# Mutations in a minibinder against a Cytophagales response regulator

The target was a response regulator transcription factor from Cytophagales.

Target sequence: MKILICDDDSALVSMIRFKLSRENLGEIIKAADGREARKLIEQERPDLIVTDVHMPFHTGLEIIAYVRQELRLQTPIIILSAEGLEETVLQAFNLGANDFLSKPFSPAELAIRVRRLLQKL

Starting binder sequence: SLFREIYDYIARKTEWVRRNPGQPGIPRMIQYLFAALDVLMEVIEAAGNDPRPIEAYEEIRALVERLAA

This is the structural model for those sequences.
Amino acid sequence: MKILICDDDSALVSMIRFKLSRENLGEIIKAADGREARKLIEQERPDLIVTDVHMPFHTGLEIIAYVRQELRLQTPIIILSAEGLEETVLQAFNLGANDFLSKPFSPAELAIRVRRLLQKL
Amino acid sequence: SLFREIYDYIARKTEWVRRNPGQPGIPRMIQYLFAALDVLMEVIEAAGNDPRPIEAYEEIRALVERLAA
């Protein structure tokens, strides 16, 4: 399983990588911005995507639209959003996101969601 | 090292919380810091040996606990 994490916070990504690897959920691929995220989605075809909403070049919303509308894929997508962005989260679900976590969140909370979504594959 | 990366992150966020009292996200940030401490302990346990990091972990845990008081 390949899991793409789109977030520029390297310490957060390191904690996520440790937690998901320890639970045998998959190999972690990192993108620090939306341009890198689009390239890696196209090239690596990850089995699950975790993306921050606010990223340089392409937002998390644009990533959802790219995966659903241009690539026509059903890849599970978890959105990471700041607290208080309820309209943005609703917009993400309307575009085809599968789950959401508000920042800050624990790596364990993310691992639970990743496990649930990967089990449906 | 992964321990040092996580430790430094917790330390920076703890200091930020101390210097910014009354910010609206602080209670949730404190909960997050306890979750990051749990990961830090998991990293120590995964090392499997007499890790010298236990003292460092207990020091940083105490600082986070003071934020919650």

All structures and binding outcomes described here were predicted by computation rather than measured.

## The binder's contact helices and their surroundings

The first trial, V43D in binder helix 2, gave a large predicted loss relative to the parent, meaning the best design so far. V43 had rested against target F18, and the variant could not be placed reliably on the target. A carboxylate is costly to shield from water and probably suited this aromatic surface poorly.

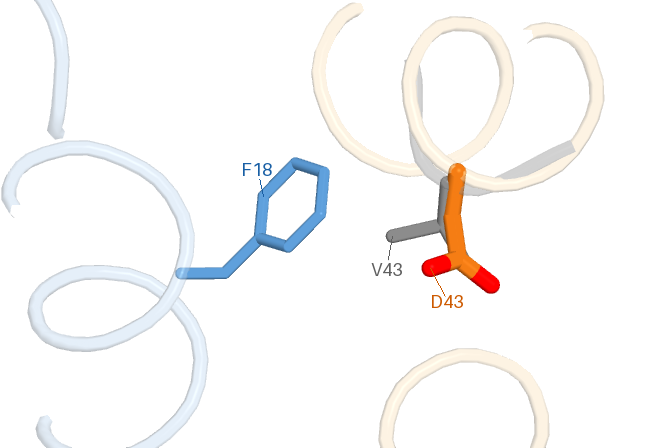
V43D laid onto the parent's pose near target F18, with the old side chain gray, the new one orange and the target blue. The close-ups each come from a single predicted structure, whose polar contacts are dashed; only those that persist from model to model count as bonds in the text.

L2A/Y9R in helix 1 also produced a large predicted loss. In the parent, L2 touched target S14 and F18, while Y9 lay against target A11 and M15. No dependable complex emerged, and the effect of shortening the leucine could not be separated from that of adding a charge.

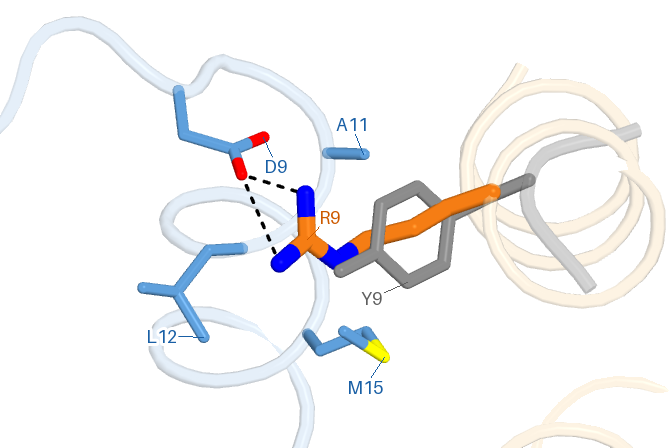
Y9R with target D9, A11, L12 and M15.

W16F/P27E left predicted binding about the same, and the parent was kept. Neither position made steady contact with the target before or after mutation, which may explain why a smaller ring and a new acid were tolerated.

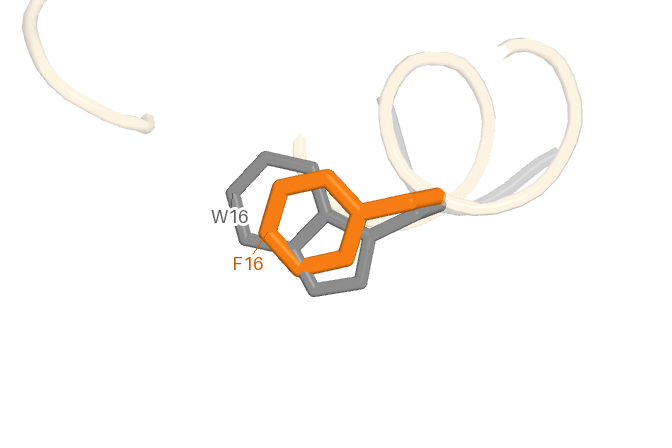
W16F, with no target residue close enough to be drawn.

R28I in helix 2 led to a predicted loss. The arginine had touched target P104 and formed hydrogen bonds to the backbone of target S102 and P104. Isoleucine preserved the packing, but its side chain cannot donate hydrogen bonds, suggesting that the polar end of R28 mattered.

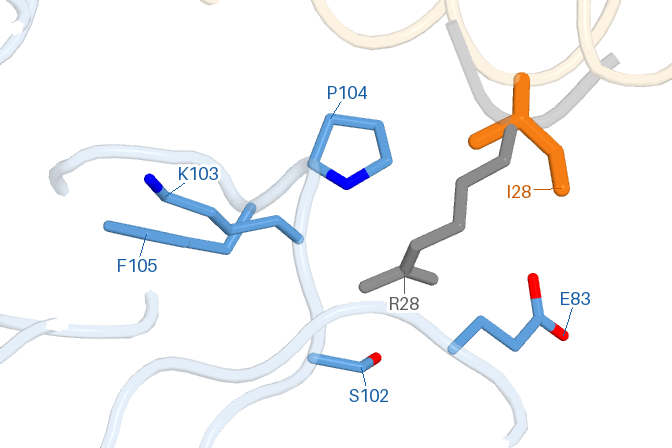
R28I with target E83 and S102 through F105.

## Binder positions around target A11, M15 and P104

Y9N was essentially neutral in the prediction and was not retained. Asparagine still reached target A11 but no longer target M15. Meanwhile, binder Y32 picked up contact with that methionine and binder K13 formed a salt bridge with target D9, possibly compensating for the missing ring.

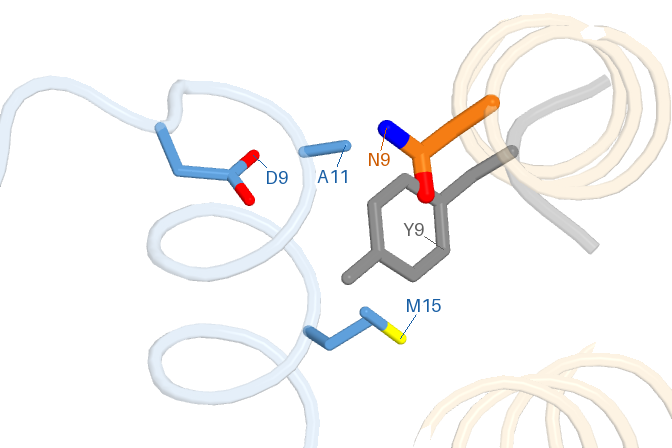
Y9N beside target D9, A11 and M15.

A36S/A69Q brought a predicted gain and became the parent. A36 had only grazed target M15, whereas the slightly larger serine settled against it, and binder E5 gained contact with target A11. The terminal position 69 had no steady target contact in either form. Although position 36 lay at the interface, neither mutation was tested alone.

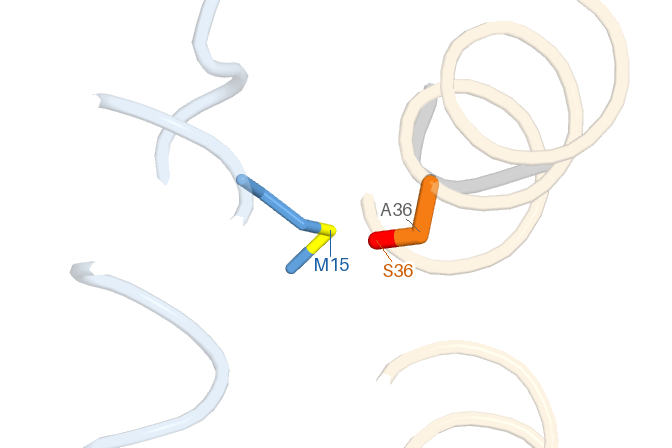
A36S next to target M15.

R66A in helix 3 made no appreciable predicted difference and was not carried forward. Neither arginine nor alanine engaged the target steadily. Elsewhere, binder E42 gained a backbone hydrogen bond with target R22, while binder S36 lost its contact with target M15.

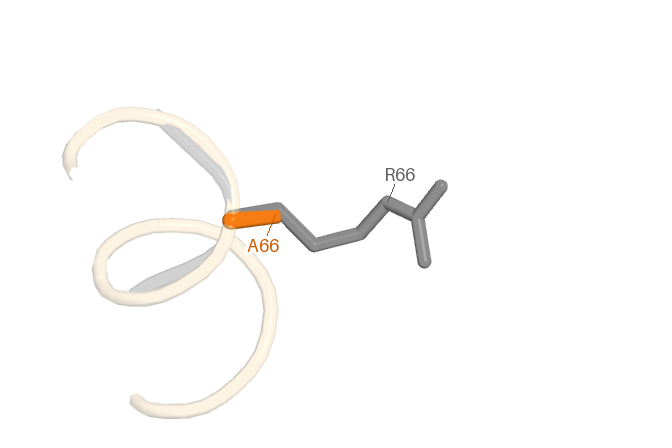
R66A, with no target residue near enough to show.

With Y9H came a predicted gain, and this variant became the parent. Tyrosine had contacted target A11 and M15 and, in the outgoing parent, hydrogen bonded to target D9. The smaller histidine ring kept only the A11 contact, and binder V39 lost touch with target F18. These contacts did not explain the gain.

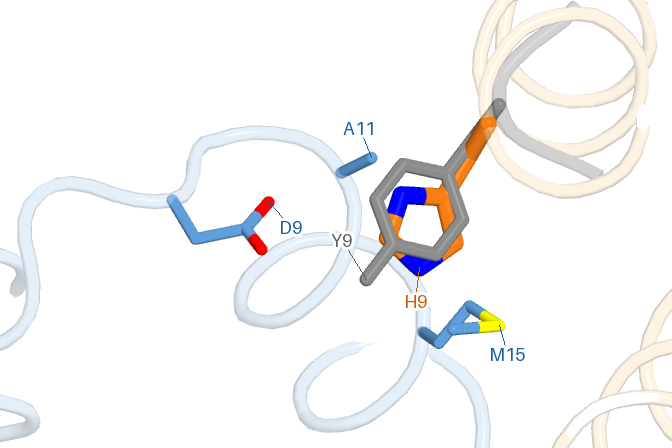
Y9H with target D9, A11 and M15.

R28Y resulted in a predicted loss. Like isoleucine before it, tyrosine stayed against target P104 without reproducing arginine's hydrogen bond to the backbone there. Both an aliphatic and an aromatic replacement had now fallen short, so the site appeared to prefer a long, flexible, positively charged donor.

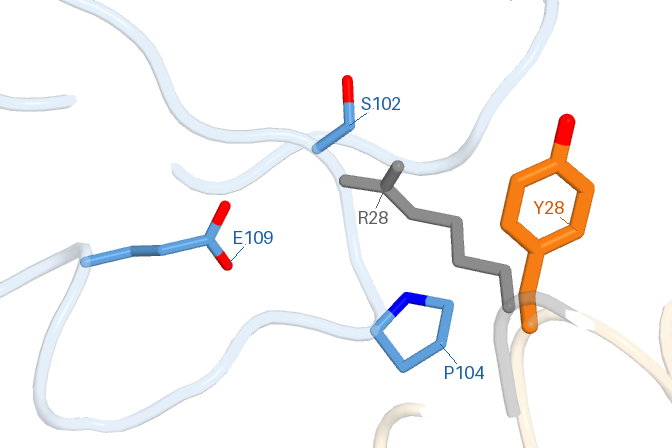
R28Y near target S102, P104 and E109.

## The hydrophobic center and its polar rim

Y32F/E42M caused a large predicted loss. Phenylalanine kept the tyrosine's contacts with target P104 and F105 and added target M15. Methionine at position 42 still lay against target F18 but gave up the salt bridges to target K19 and R22, and binder A46 lost contact with target F18. The missing charge pairs were a plausible cause, though removal of the tyrosine hydroxyl could also have contributed.

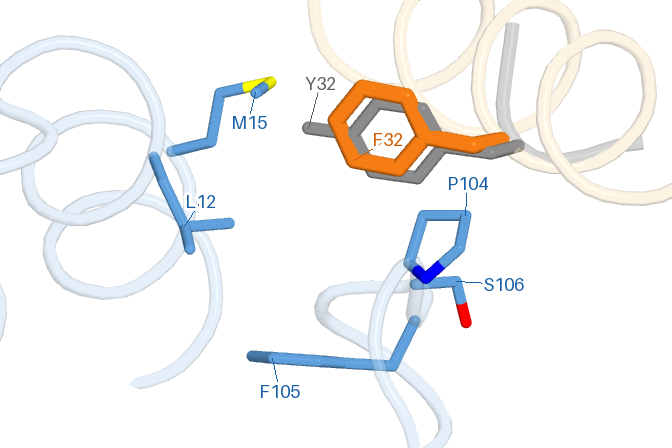
Y32F among target L12, M15, P104, F105 and S106.

For E5D, the outcome was a predicted loss. Glutamate had rested on target A11 and hydrogen bonded to target S14, whereas aspartate hardly reached the former and made no bond to the latter. Since the charge was unchanged, a side chain shorter by one methylene probably lacked the necessary reach.

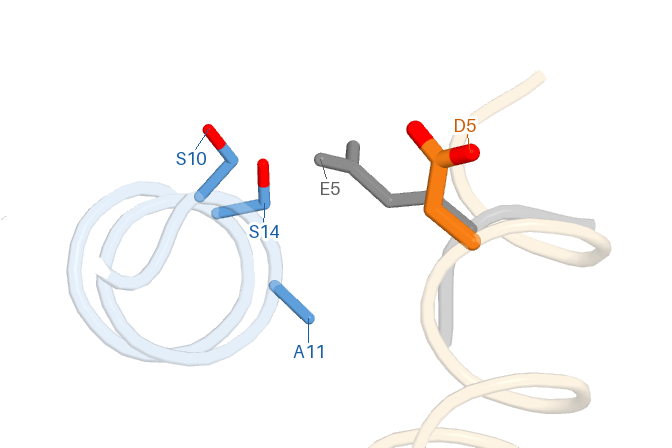
E5D opposite target S10, A11 and S14.

V39A/V43H gave a large predicted loss, with no trustworthy binding arrangement. In the parent, V39 contacted target M15 and V43 contacted target F18. Trimming one valine and replacing the other with a polar ring likely disrupted this hydrophobic patch, although the share of each mutation was unknown.

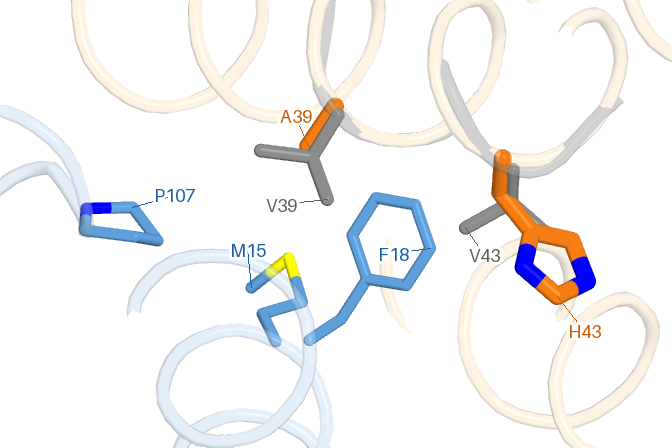
V39A/V43H laid onto the parent's pose, with target M15, F18 and P107.

H9K/Y32L likewise ended in a large predicted loss. Lysine kept the contact with target A11, reached target M15 and formed a salt bridge with target D9, while leucine touched target P104, F105 and S106. Binder R28 also paired with target E109, and binder V39 regained target F18. However, binder R28 and M29 both withdrew from target P104, and binder S36 from target M15. Removing the aromatic ring may have unsettled helix 2, but the lysine could not be excluded as a cause.

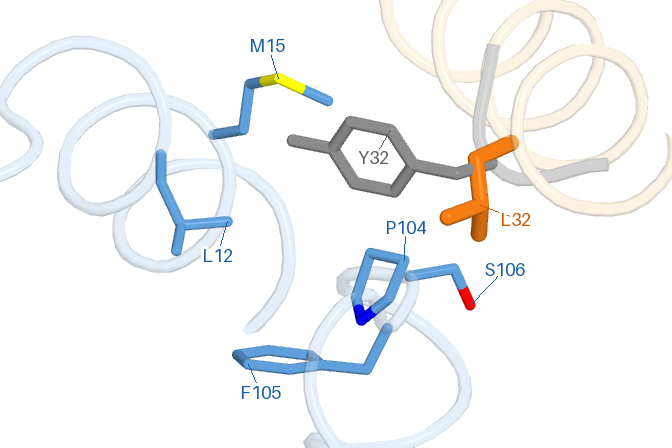
Y32L with target L12, M15, P104, F105 and S106.

After L2F/Y32Q, the predicted loss was again large, and the binder's position was uncertain. L2 had met target S14 and F18, and Y32 had covered target P104 and F105. A bulkier group at the first site or a polar amide at the second could have spoiled the fit.

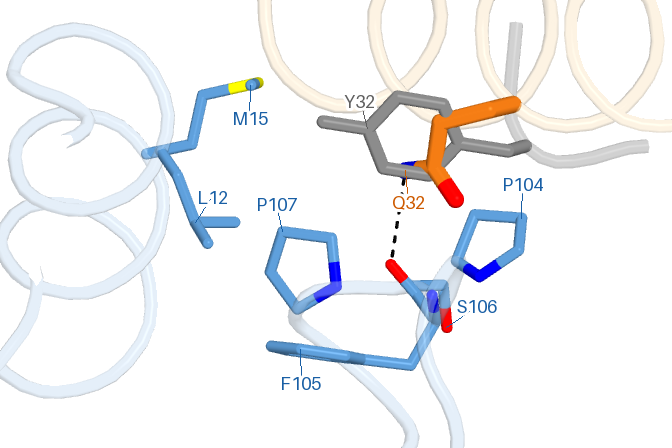
Y32Q near target L12, M15 and P104 through P107.

## The face along target S14, M15 and F18

I6W/R12K/A46P incurred a large predicted loss. Where isoleucine had touched only target M15, tryptophan also spread over target S14 and F18 and hydrogen bonded to the serine. Binder L2 lost both of those partners and binder E5 lost its bond to target S14, suggesting crowding. Proline, which tends to disrupt helices, lacked A46's contact with target F18 and may have added to the loss. Position 12 had no steady target contact either way.

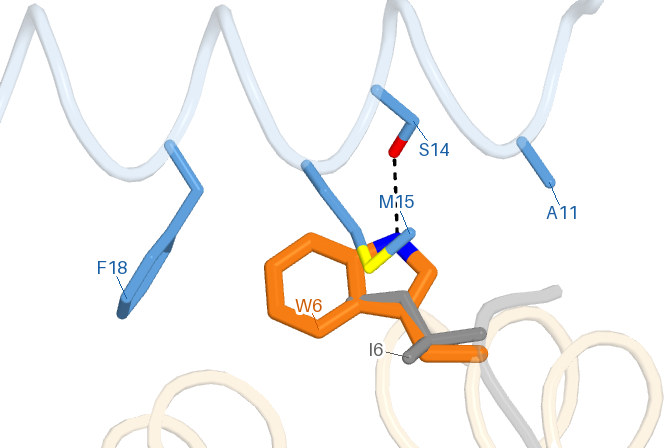
I6W against target A11, S14, M15 and F18.

E42K/V43I showed a large predicted loss as well. Both new residues still touched target F18, but the salt bridges to target K19 and R22 disappeared. Binder L2 and A46 lost their target contacts, although binder E5 gained a hydrogen bond to target S10. Repulsion between lysine and the basic target residues was a reasonable explanation, with the extra bulk of isoleucine another possibility.

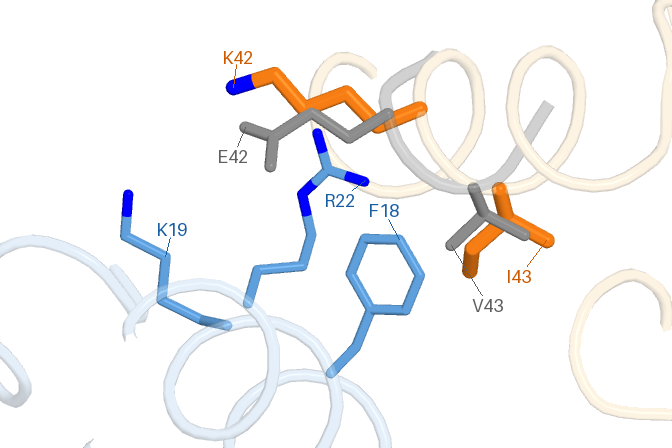
E42K/V43I facing target F18, K19 and R22.

P21M/Q23K/S36A yielded a predicted gain and became the parent. Loop positions 21 and 23 made no steady target contact before or after, and the restored alanine lay against target M15 as serine had. The contacts offered no clear explanation. Alanine's preference for helices or a change in the loop might have helped, and the result cautioned against crediting the earlier gain to serine alone.

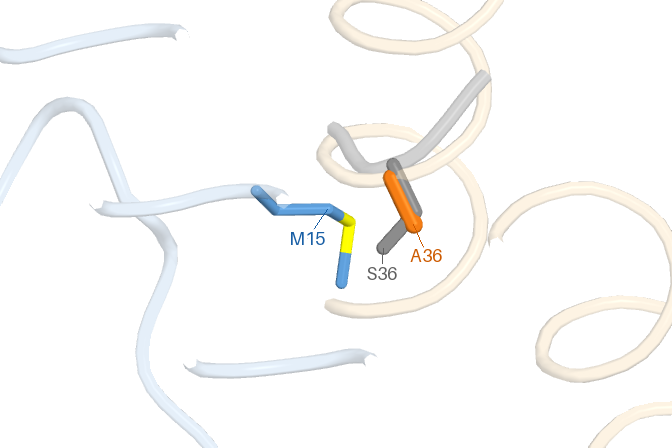
S36A beside target M15.

E5H/I6W/A46M produced a large predicted loss, and no reliable complex was obtained. In the parent, E5 hydrogen bonded to target S10 and S14, I6 touched target M15, and A46 touched target F18. All three replacements were bulkier and may have overfilled a closely fitting surface.

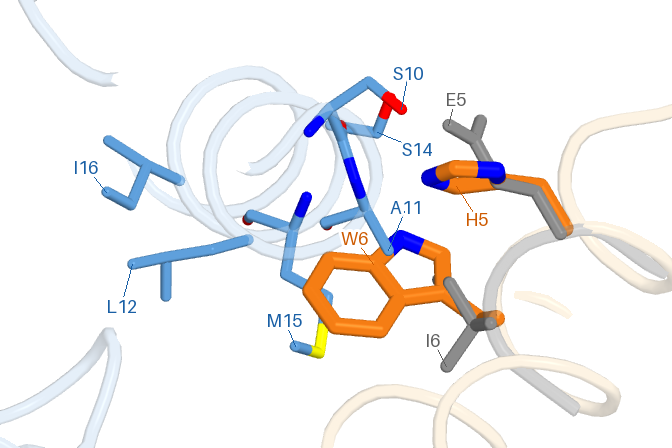
E5H/I6W laid onto the parent's pose, with target residues including S10, A11, S14 and M15.

V39S on its own led to a large predicted loss. Valine had contacted both target M15 and P107, whereas serine kept only the methionine, and binder A36 lost its own contact with that residue. A small polar side chain probably filled this nonpolar site poorly.

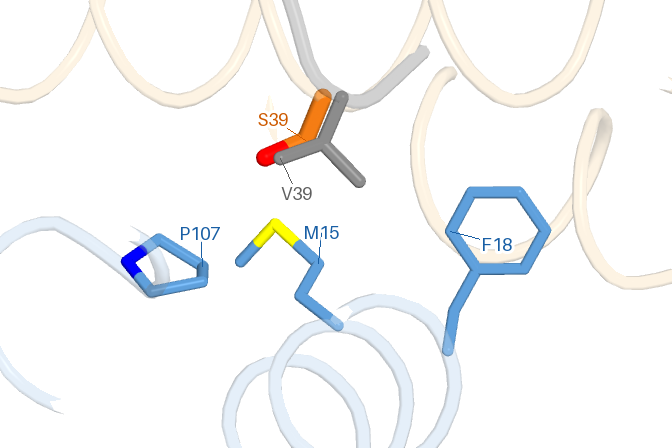
V39S with target M15, F18 and P107.

## The complete interface

The best design was the variant from the P21M/Q23K/S36A trial. It differed from the starting binder by Y9H/P21M/Q23K/A69Q and showed a large predicted gain over it.

Final binder sequence: SLFREIYDHIARKTEWVRRNMGKPGIPRMIQYLFAALDVLMEVIEAAGNDPRPIEAYEEIRALVERLAQ

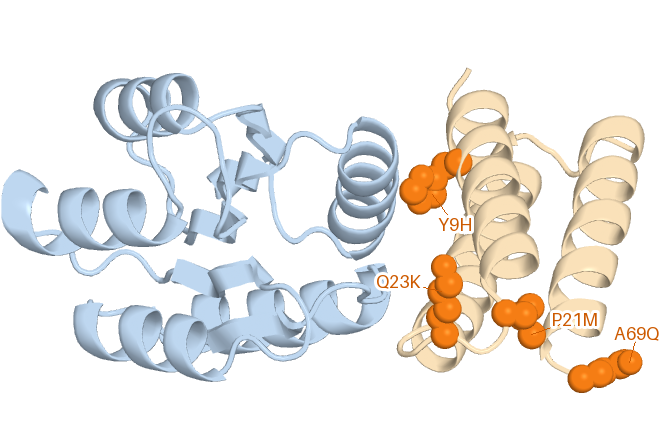
The final complex, with the target pale blue, the binder pale orange and side chains that differ from the start as orange spheres.

The predictions favored compact nonpolar side chains over the target's hydrophobic patch: binder I6, A36 and V39 against target M15, and binder L2, V43 and A46 against target F18. Single mutations gave the clearest evidence at binder positions 39 and 43, whereas position 36 also accepted serine. Binder Y32 covered target P104 and F105, flanked by binder M29 and A35. Every variant replacing this tyrosine fared much worse, though each carried a second mutation.

At the rim, the predictions favored polar side chains with sufficient reach. Binder E5 hydrogen bonded to target S10 and S14, and binder E42 paired with target K19 and R22. Binder R28 bonded to the target backbone in earlier designs and formed a salt bridge with target E83 in the final one. Histidine was the preferred residue among those tried at binder position 9, for reasons the contacts did not reveal.

The models argued against serine at binder position 39, aspartate at 43, a shorter acid at 5 and uncharged replacements at 28. On the less direct evidence of combined mutations, they also disfavored removing the negative charge at binder position 42 and adding bulk at 2, 6 or 46. Overall, they favored a snug hydrophobic center with its polar rim intact, even over variants that offered new contacts.